# Fitting a minibinder to a charged patch on a transposase

Lysine and arginine pose an awkward problem for a binder. Their charged tips are comfortable in water and need polar partners if buried, while their flexible hydrocarbon stems suit nonpolar neighbours. Our target, a transposase from Actinomycetes (possibly a single domain of it), displays several of them on a site made mostly of loops and strands.

Target sequence: MLQIKIGPERSADPDDHLGRTALGWRPGMSEDEAWAAGRGVWKFKADRALSQNEVQIINATGTVLAVARITGISKCGDRYALEGELLRGDPRVGRPTPSPHLSRNPITYI

The starting binder has 67 residues and three helices: MSEKFRKFLKKDDKEEDKFLDELEEEARRRNGGDDAWIDEQYDRRQHALLERNGLLEEYEEWWRLAQ

Predicted starting complex, target first:
Amino acid sequence: MLQIKIGPERSADPDDHLGRTALGWRPGMSEDEAWAAGRGVWKFKADRALSQNEVQIINATGTVLAVARITGISKCGDRYALEGELLRGDPRVGRPTPSPHLSRNPITYI
Amino acid sequence: MSEKFRKFLKKDDKEEDKFLDELEEEARRRNGGDDAWIDEQYDRRQHALLERNGLLEEYEEWWRLAQ
């Protein structure tokens, strides 16, 4: 499983590769919003990410915000975005991840 | 957040991307791609950059606000 930790909400750049206006997490964020915020844009190994079945988006406290099935990857300059099927209503959402990530590195494989 | 910190977060960081590529290559050679070792090297670099720029306290506060 791929795990992506997103930081606090902030403004996106006007030229954001995914056309977003904001990045990061805020309280009350929907699964769709968390997926949009968390699926890119990241530096990772494309072949390793594509070998994973699922991705979970987490916040700083290790709460799972969204889970998606990985279906592909898109190149955004020298970085990447995940393509996937959001698992809406997944029972892990809103609960602590069993695999908390303590590093400043937003990307980990669990 | 301060303007300095905002610029730190927004910077197009080709040096970080190169660093991460080199880390992954070295991890593969040394220990078969040990993620814990990669995270340690990443964390040491990030800490040094934050400290050098005087942003360590602001970074920790920013993450507390994410909770």

Every structure and effect here is predicted, and none is measured. Each trial mutates the parent sequence, meaning the best design so far, and is compared with it.

## Trial 1: H47N

Placed in the parent sequence, H47N shifts predicted binding favorably. The histidine on helix 2 only grazes target R104, whereas asparagine hydrogen-bonds to it, plausibly because an amide oxygen is a good acceptor for arginine. Binder D43 also gains packing on target R104 and binder D39 engages target H101, although binder W63 leaves target I6. H47N is carried forward.

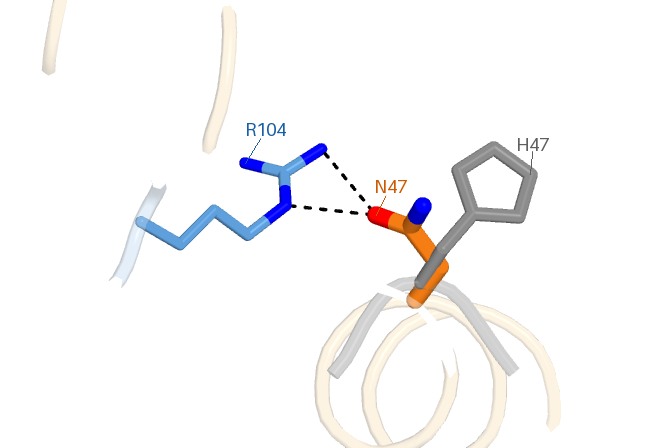
H47N beside target R104, with the old side chain in gray, the new one in orange and the target residue in blue. The close-ups each come from a single predicted structure, whose polar contacts are dashed; the discussion ignores those that don't recur across predictions.

## Trial 2: L20F

Under L20F, the modelled interaction is essentially unaffected. Both side chains rest against target K43 from helix 1. The larger ring also reaches target N105 without evident benefit, so leucine stays.

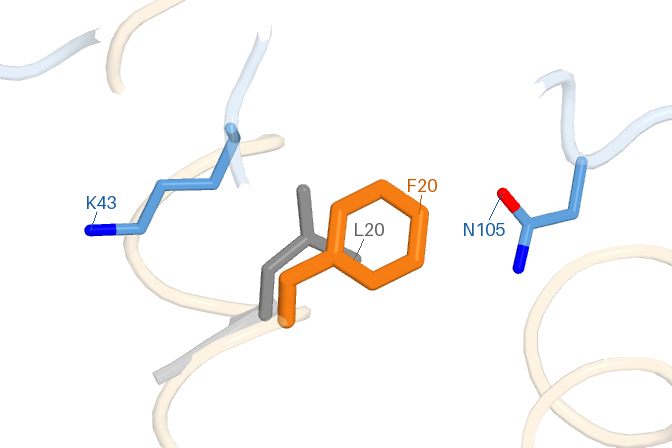
L20F with target K43 and N105.

## Trial 3: Y42E

Next comes Y42E, predicted to bind far more weakly than the parent sequence. The tyrosine on helix 2 lies against target R104 and N105; with glutamate, the binder cannot be placed reliably. An acid near arginine sounds attractive, but it probably cannot replace the ring's broad packing surface.

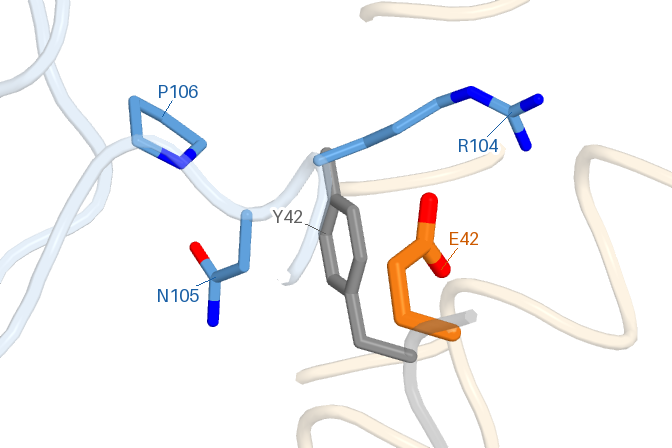
Y42E with target R104, N105 and P106.

## Trial 4: K14R+L23I

Computationally, the binder carrying K14R+L23I binds better than the parent sequence. Neither helix 1 position keeps a consistent contact with the target, before or after, so contacts do not explain the gain. Both mutations are carried forward, their separate contributions unknown.

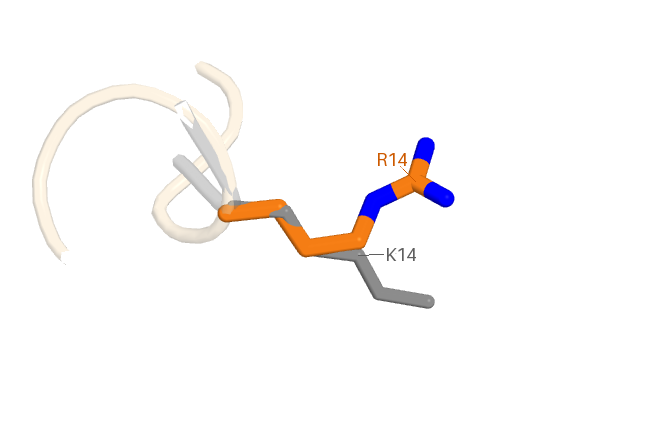
K14R, with no target residue close enough to draw.

## Trial 5: D39N

With D39N, the binder is expected to bind less tightly. The aspartate on helix 2 hydrogen-bonds to target H101 and N105. Asparagine keeps the bond to N105 and the packing on target S103, but loses H101, while binder Q46 slips off target R104. Since the shape hardly changes, the carboxylate itself seems to matter.

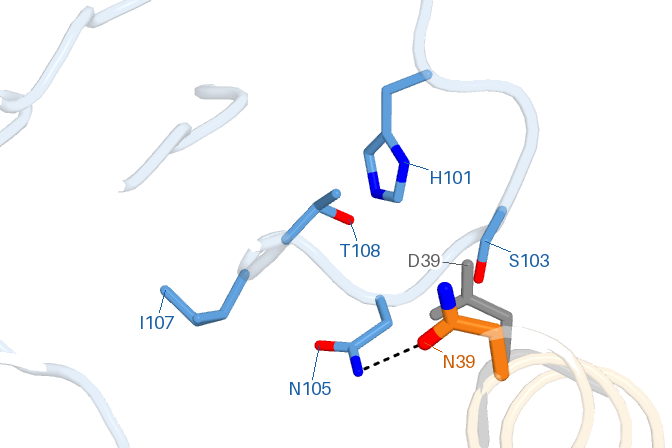
D39N with target H101, S103, N105, I107 and T108.

## Trial 6: D39H

Relative to the parent sequence, D39H weakens the predicted interaction. Histidine packs more widely and hydrogen-bonds to target T108 and the backbone of target I107. However, the bonds to target H101 and N105 disappear, and binder Q46 again leaves target R104. The new contacts apparently do not repay those losses, and aspartate stays.

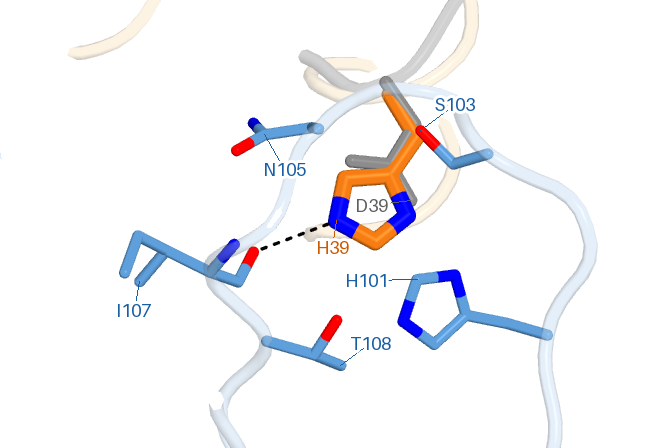
D39H with target H101, S103, N105, I107 and T108.

## Trial 7: D17P

Introduced into the parent sequence, D17P shifts computed binding favorably. This helix 1 position gives up a salt bridge to target R79, but still packs against target K43 and R79 and now meets target D78. Binder D13 moves its salt bridge from target R79 to target R10, and its backbone hydrogen-bonds to R79. Proline often disrupts helices, yet here it may favor a local shape that suits the site. D17P is carried forward.

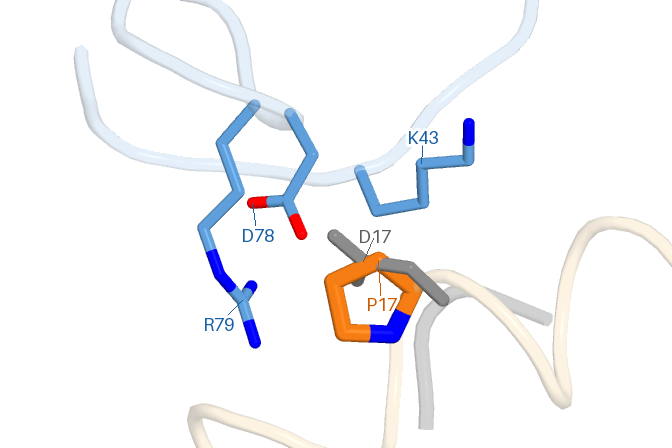
D17P with target K43, D78 and R79.

## Trial 8: L50F

Under L50F, the modelled interaction is strongly disfavored. The leucine on helix 2 only brushes target R104, and phenylalanine finds no lasting contact. Binder D43 and Q46 stop packing on R104, and binder E24 on target K45, suggesting that the bulkier ring disturbs the surrounding fit.

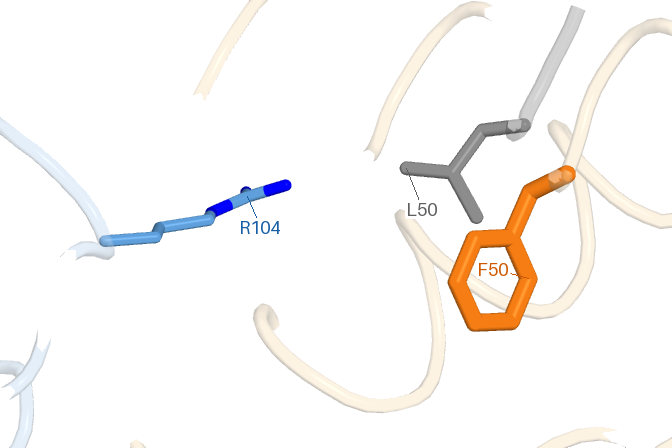
L50F with target R104.

## Trial 9: I38N

The I38N binder is predicted to bind far more weakly than the parent sequence. Only a glancing contact with target N105 is lost, and binder E24 even gains a salt bridge to target K45, so the interface offers little explanation. Isoleucine may help hold helix 2 within the binder's fold.

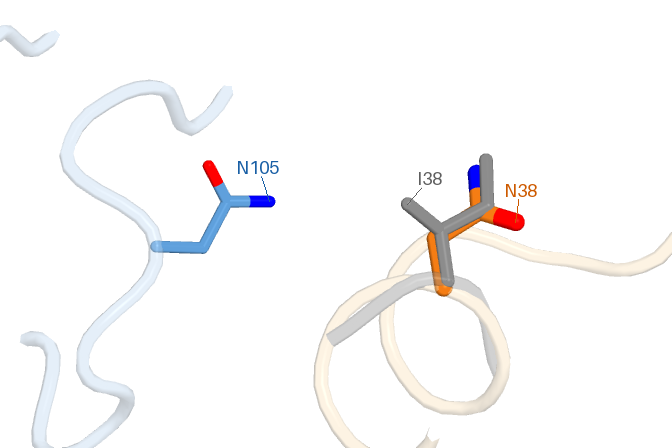
I38N with target N105.

## Trial 10: E16L

Computationally, the binder carrying E16L binds much worse than the parent sequence. The glutamate on helix 1 forms a salt bridge with target R79, whereas leucine has no stable target partner. Binder L9 and P17 also lose their packing on target R10 and D78, respectively. Despite some new contacts elsewhere, losing the charge pair appears to loosen this helix's hold.

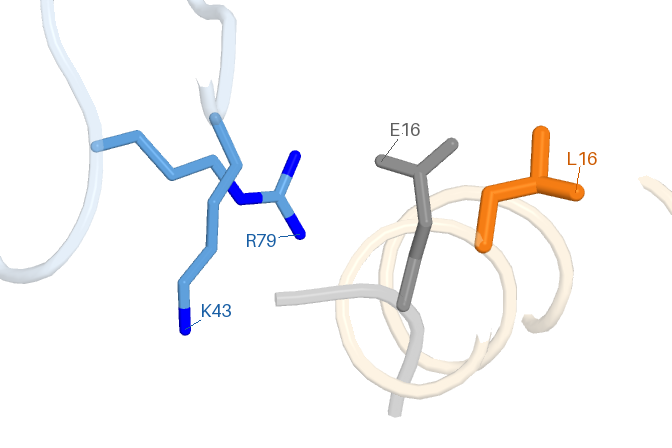
E16L with target K43 and R79.

## Trial 11: D43E+Y59R

With D43E+Y59R, the binder is expected to bind far less tightly. In the parent, D43 hydrogen-bonds to target S103 and the backbone of target R104, while binder Y59 leans on R104 from helix 3. The variant has no dependable bound arrangement. The longer acid, the new positive charge near R104, or both could be responsible.

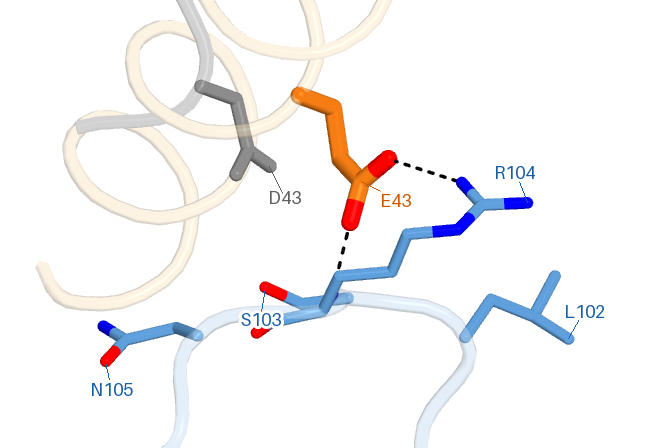
D43E with target L102, S103, R104 and N105.

## Trial 12: Y42T

Relative to the parent sequence, Y42T makes the predicted interaction much weaker. Tyrosine spans target R104, N105 and P106, but threonine reaches only N105, and binder P17 loses touch with target K43. A hydroxyl on a short side chain seems a poor substitute for the ring.

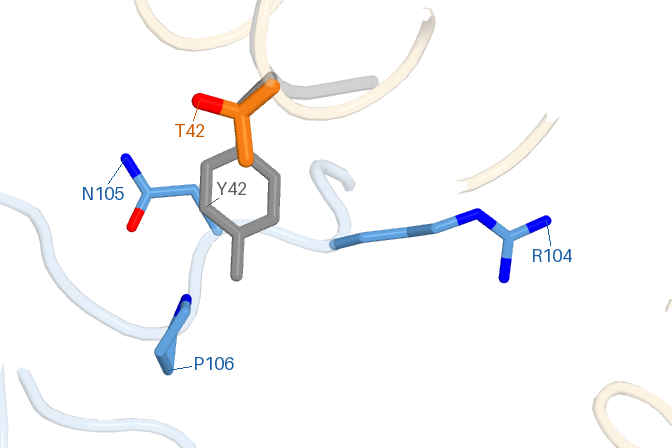
Y42T with target R104, N105 and P106.

## Trial 13: M1D+D43E

Placed in the parent sequence, M1D+D43E shifts computed binding sharply for the worse. The binder's first residue loses a faint contact with target R10. Binder E43 keeps the aspartate's contacts and adds a salt bridge to target R104, so contacts do not account for the drop. Both pairs containing D43E fare badly, which casts suspicion on it without isolating it.

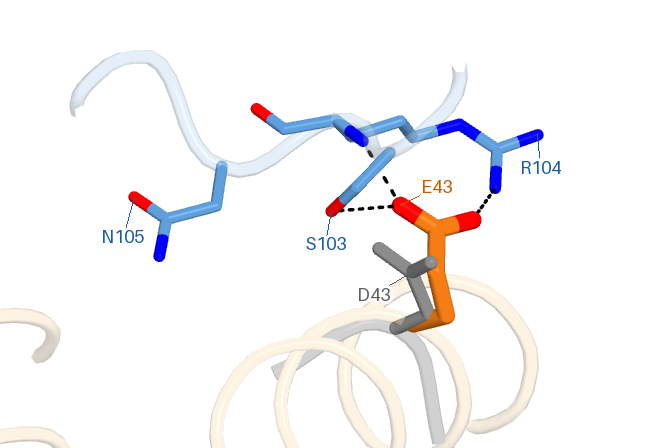
D43E with target S103, R104 and N105.

## Trial 14: N47G+A66R

Under N47G+A66R, the modelled interaction is disfavored. Glycine gives up the hydrogen bond to target R104, while arginine on helix 3 sits against target P8 as alanine does. Binder D43 and W62 also lose packing on target R104 and R10, respectively. The missing bond and glycine's flexibility are plausible causes, though A66R may contribute.

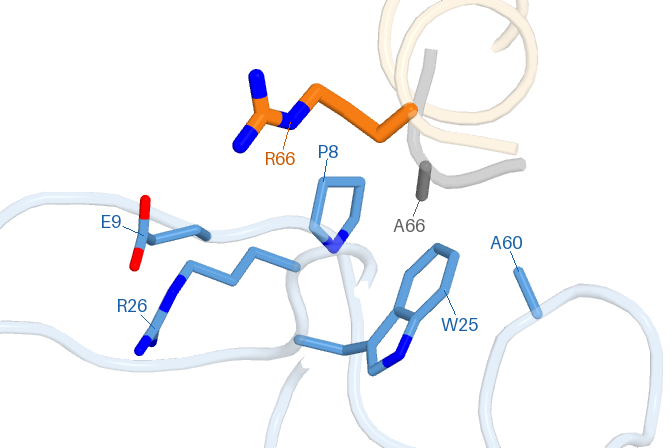
A66R with target P8, E9, W25, R26 and A60.

## Trial 15: E24A+Q67L

The E24A+Q67L binder is predicted to bind more weakly than the parent sequence. Alanine on helix 1 loses the glutamate's packing against target K45, and the terminal leucine trades packing on target T61 for a marginal contact with target A60. Either loss could matter.

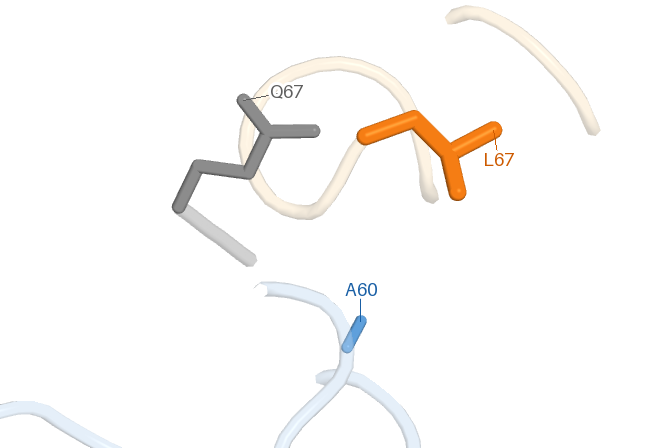
Q67L with target A60, the old binder overlaid on the new pose.

## Trial 16: Y42I

Computationally, the binder carrying Y42I binds far worse than the parent sequence. Tyrosine covers target R104, N105 and P106, whereas isoleucine yields no convincing complex. Hydrophobicity alone appears insufficient, perhaps because a branched side chain cannot mimic a long, flat one.

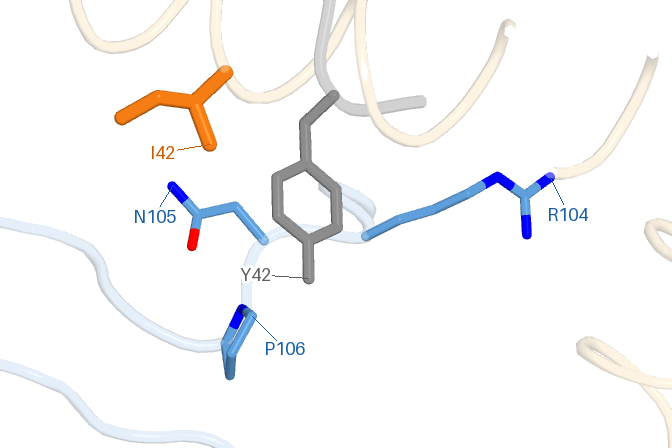
Y42I with target R104, N105 and P106.

## Trial 17: Y42N+E60D

With Y42N+E60D, the binder is expected to bind much less tightly. Asparagine scarcely reaches target N105, while the shorter acid on helix 3 keeps its salt bridge to target R104. The binder shifts on the site, and its D13 and E16 lose their salt bridges to target R10 and R79. Losing the ring is the likelier cause given the other Y42 variants, but E60D is not tested alone.

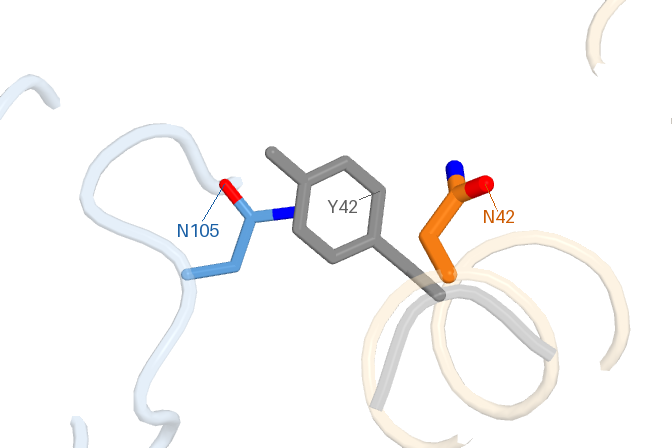
Y42N with target N105, the old binder overlaid on the new pose.

## The resulting design

The best design is the one from trial 7, carrying K14R+D17P+L23I+H47N. It is predicted to bind far better than the start, with a confidently modelled interface.

Final sequence: MSEKFRKFLKKDDREEPKFLDEIEEEARRRNGGDDAWIDEQYDRRQNALLERNGLLEEYEEWWRLAQ

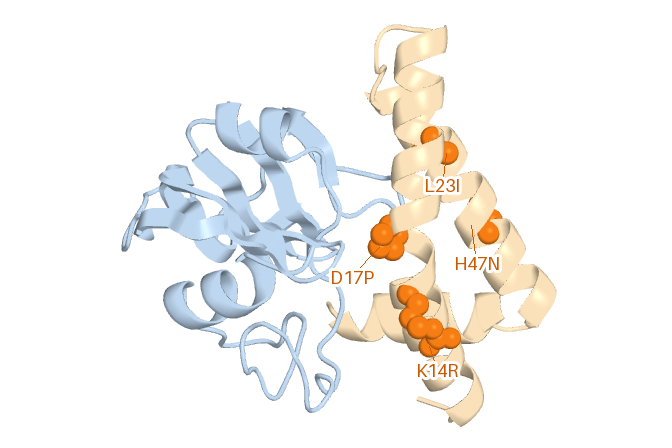
The final complex, with the target in pale blue, the binder in pale orange and the side chains that differ from the start as orange spheres.

## What this target wants

The predictions favor a binder that closely surrounds the target loop from H101 to P106, especially R104. On helix 2, that means a tyrosine ring at 42, short acids at 39 and 43, and a hydrogen-bonding asparagine at 47. Binder Q46, Y59 and E60 complete the setting for that arginine, while binder W62 and W63 cover target P8, though none of these is tested individually.

On helix 1, the predictions favor proline at 17, glutamate at 16 to pair with target R79, and R14 with I23 as a pair. Binder D13 and D21 supply acids for target R10 and K43, and position 20 accepts leucine or phenylalanine.

They disfavor losing the ring at 42, replacing the acids at 16 or 39, and making the paired changes that include D43E, N47G or E24A. They also favor keeping binder I38 and L50 aliphatic, even though both hardly meet the target.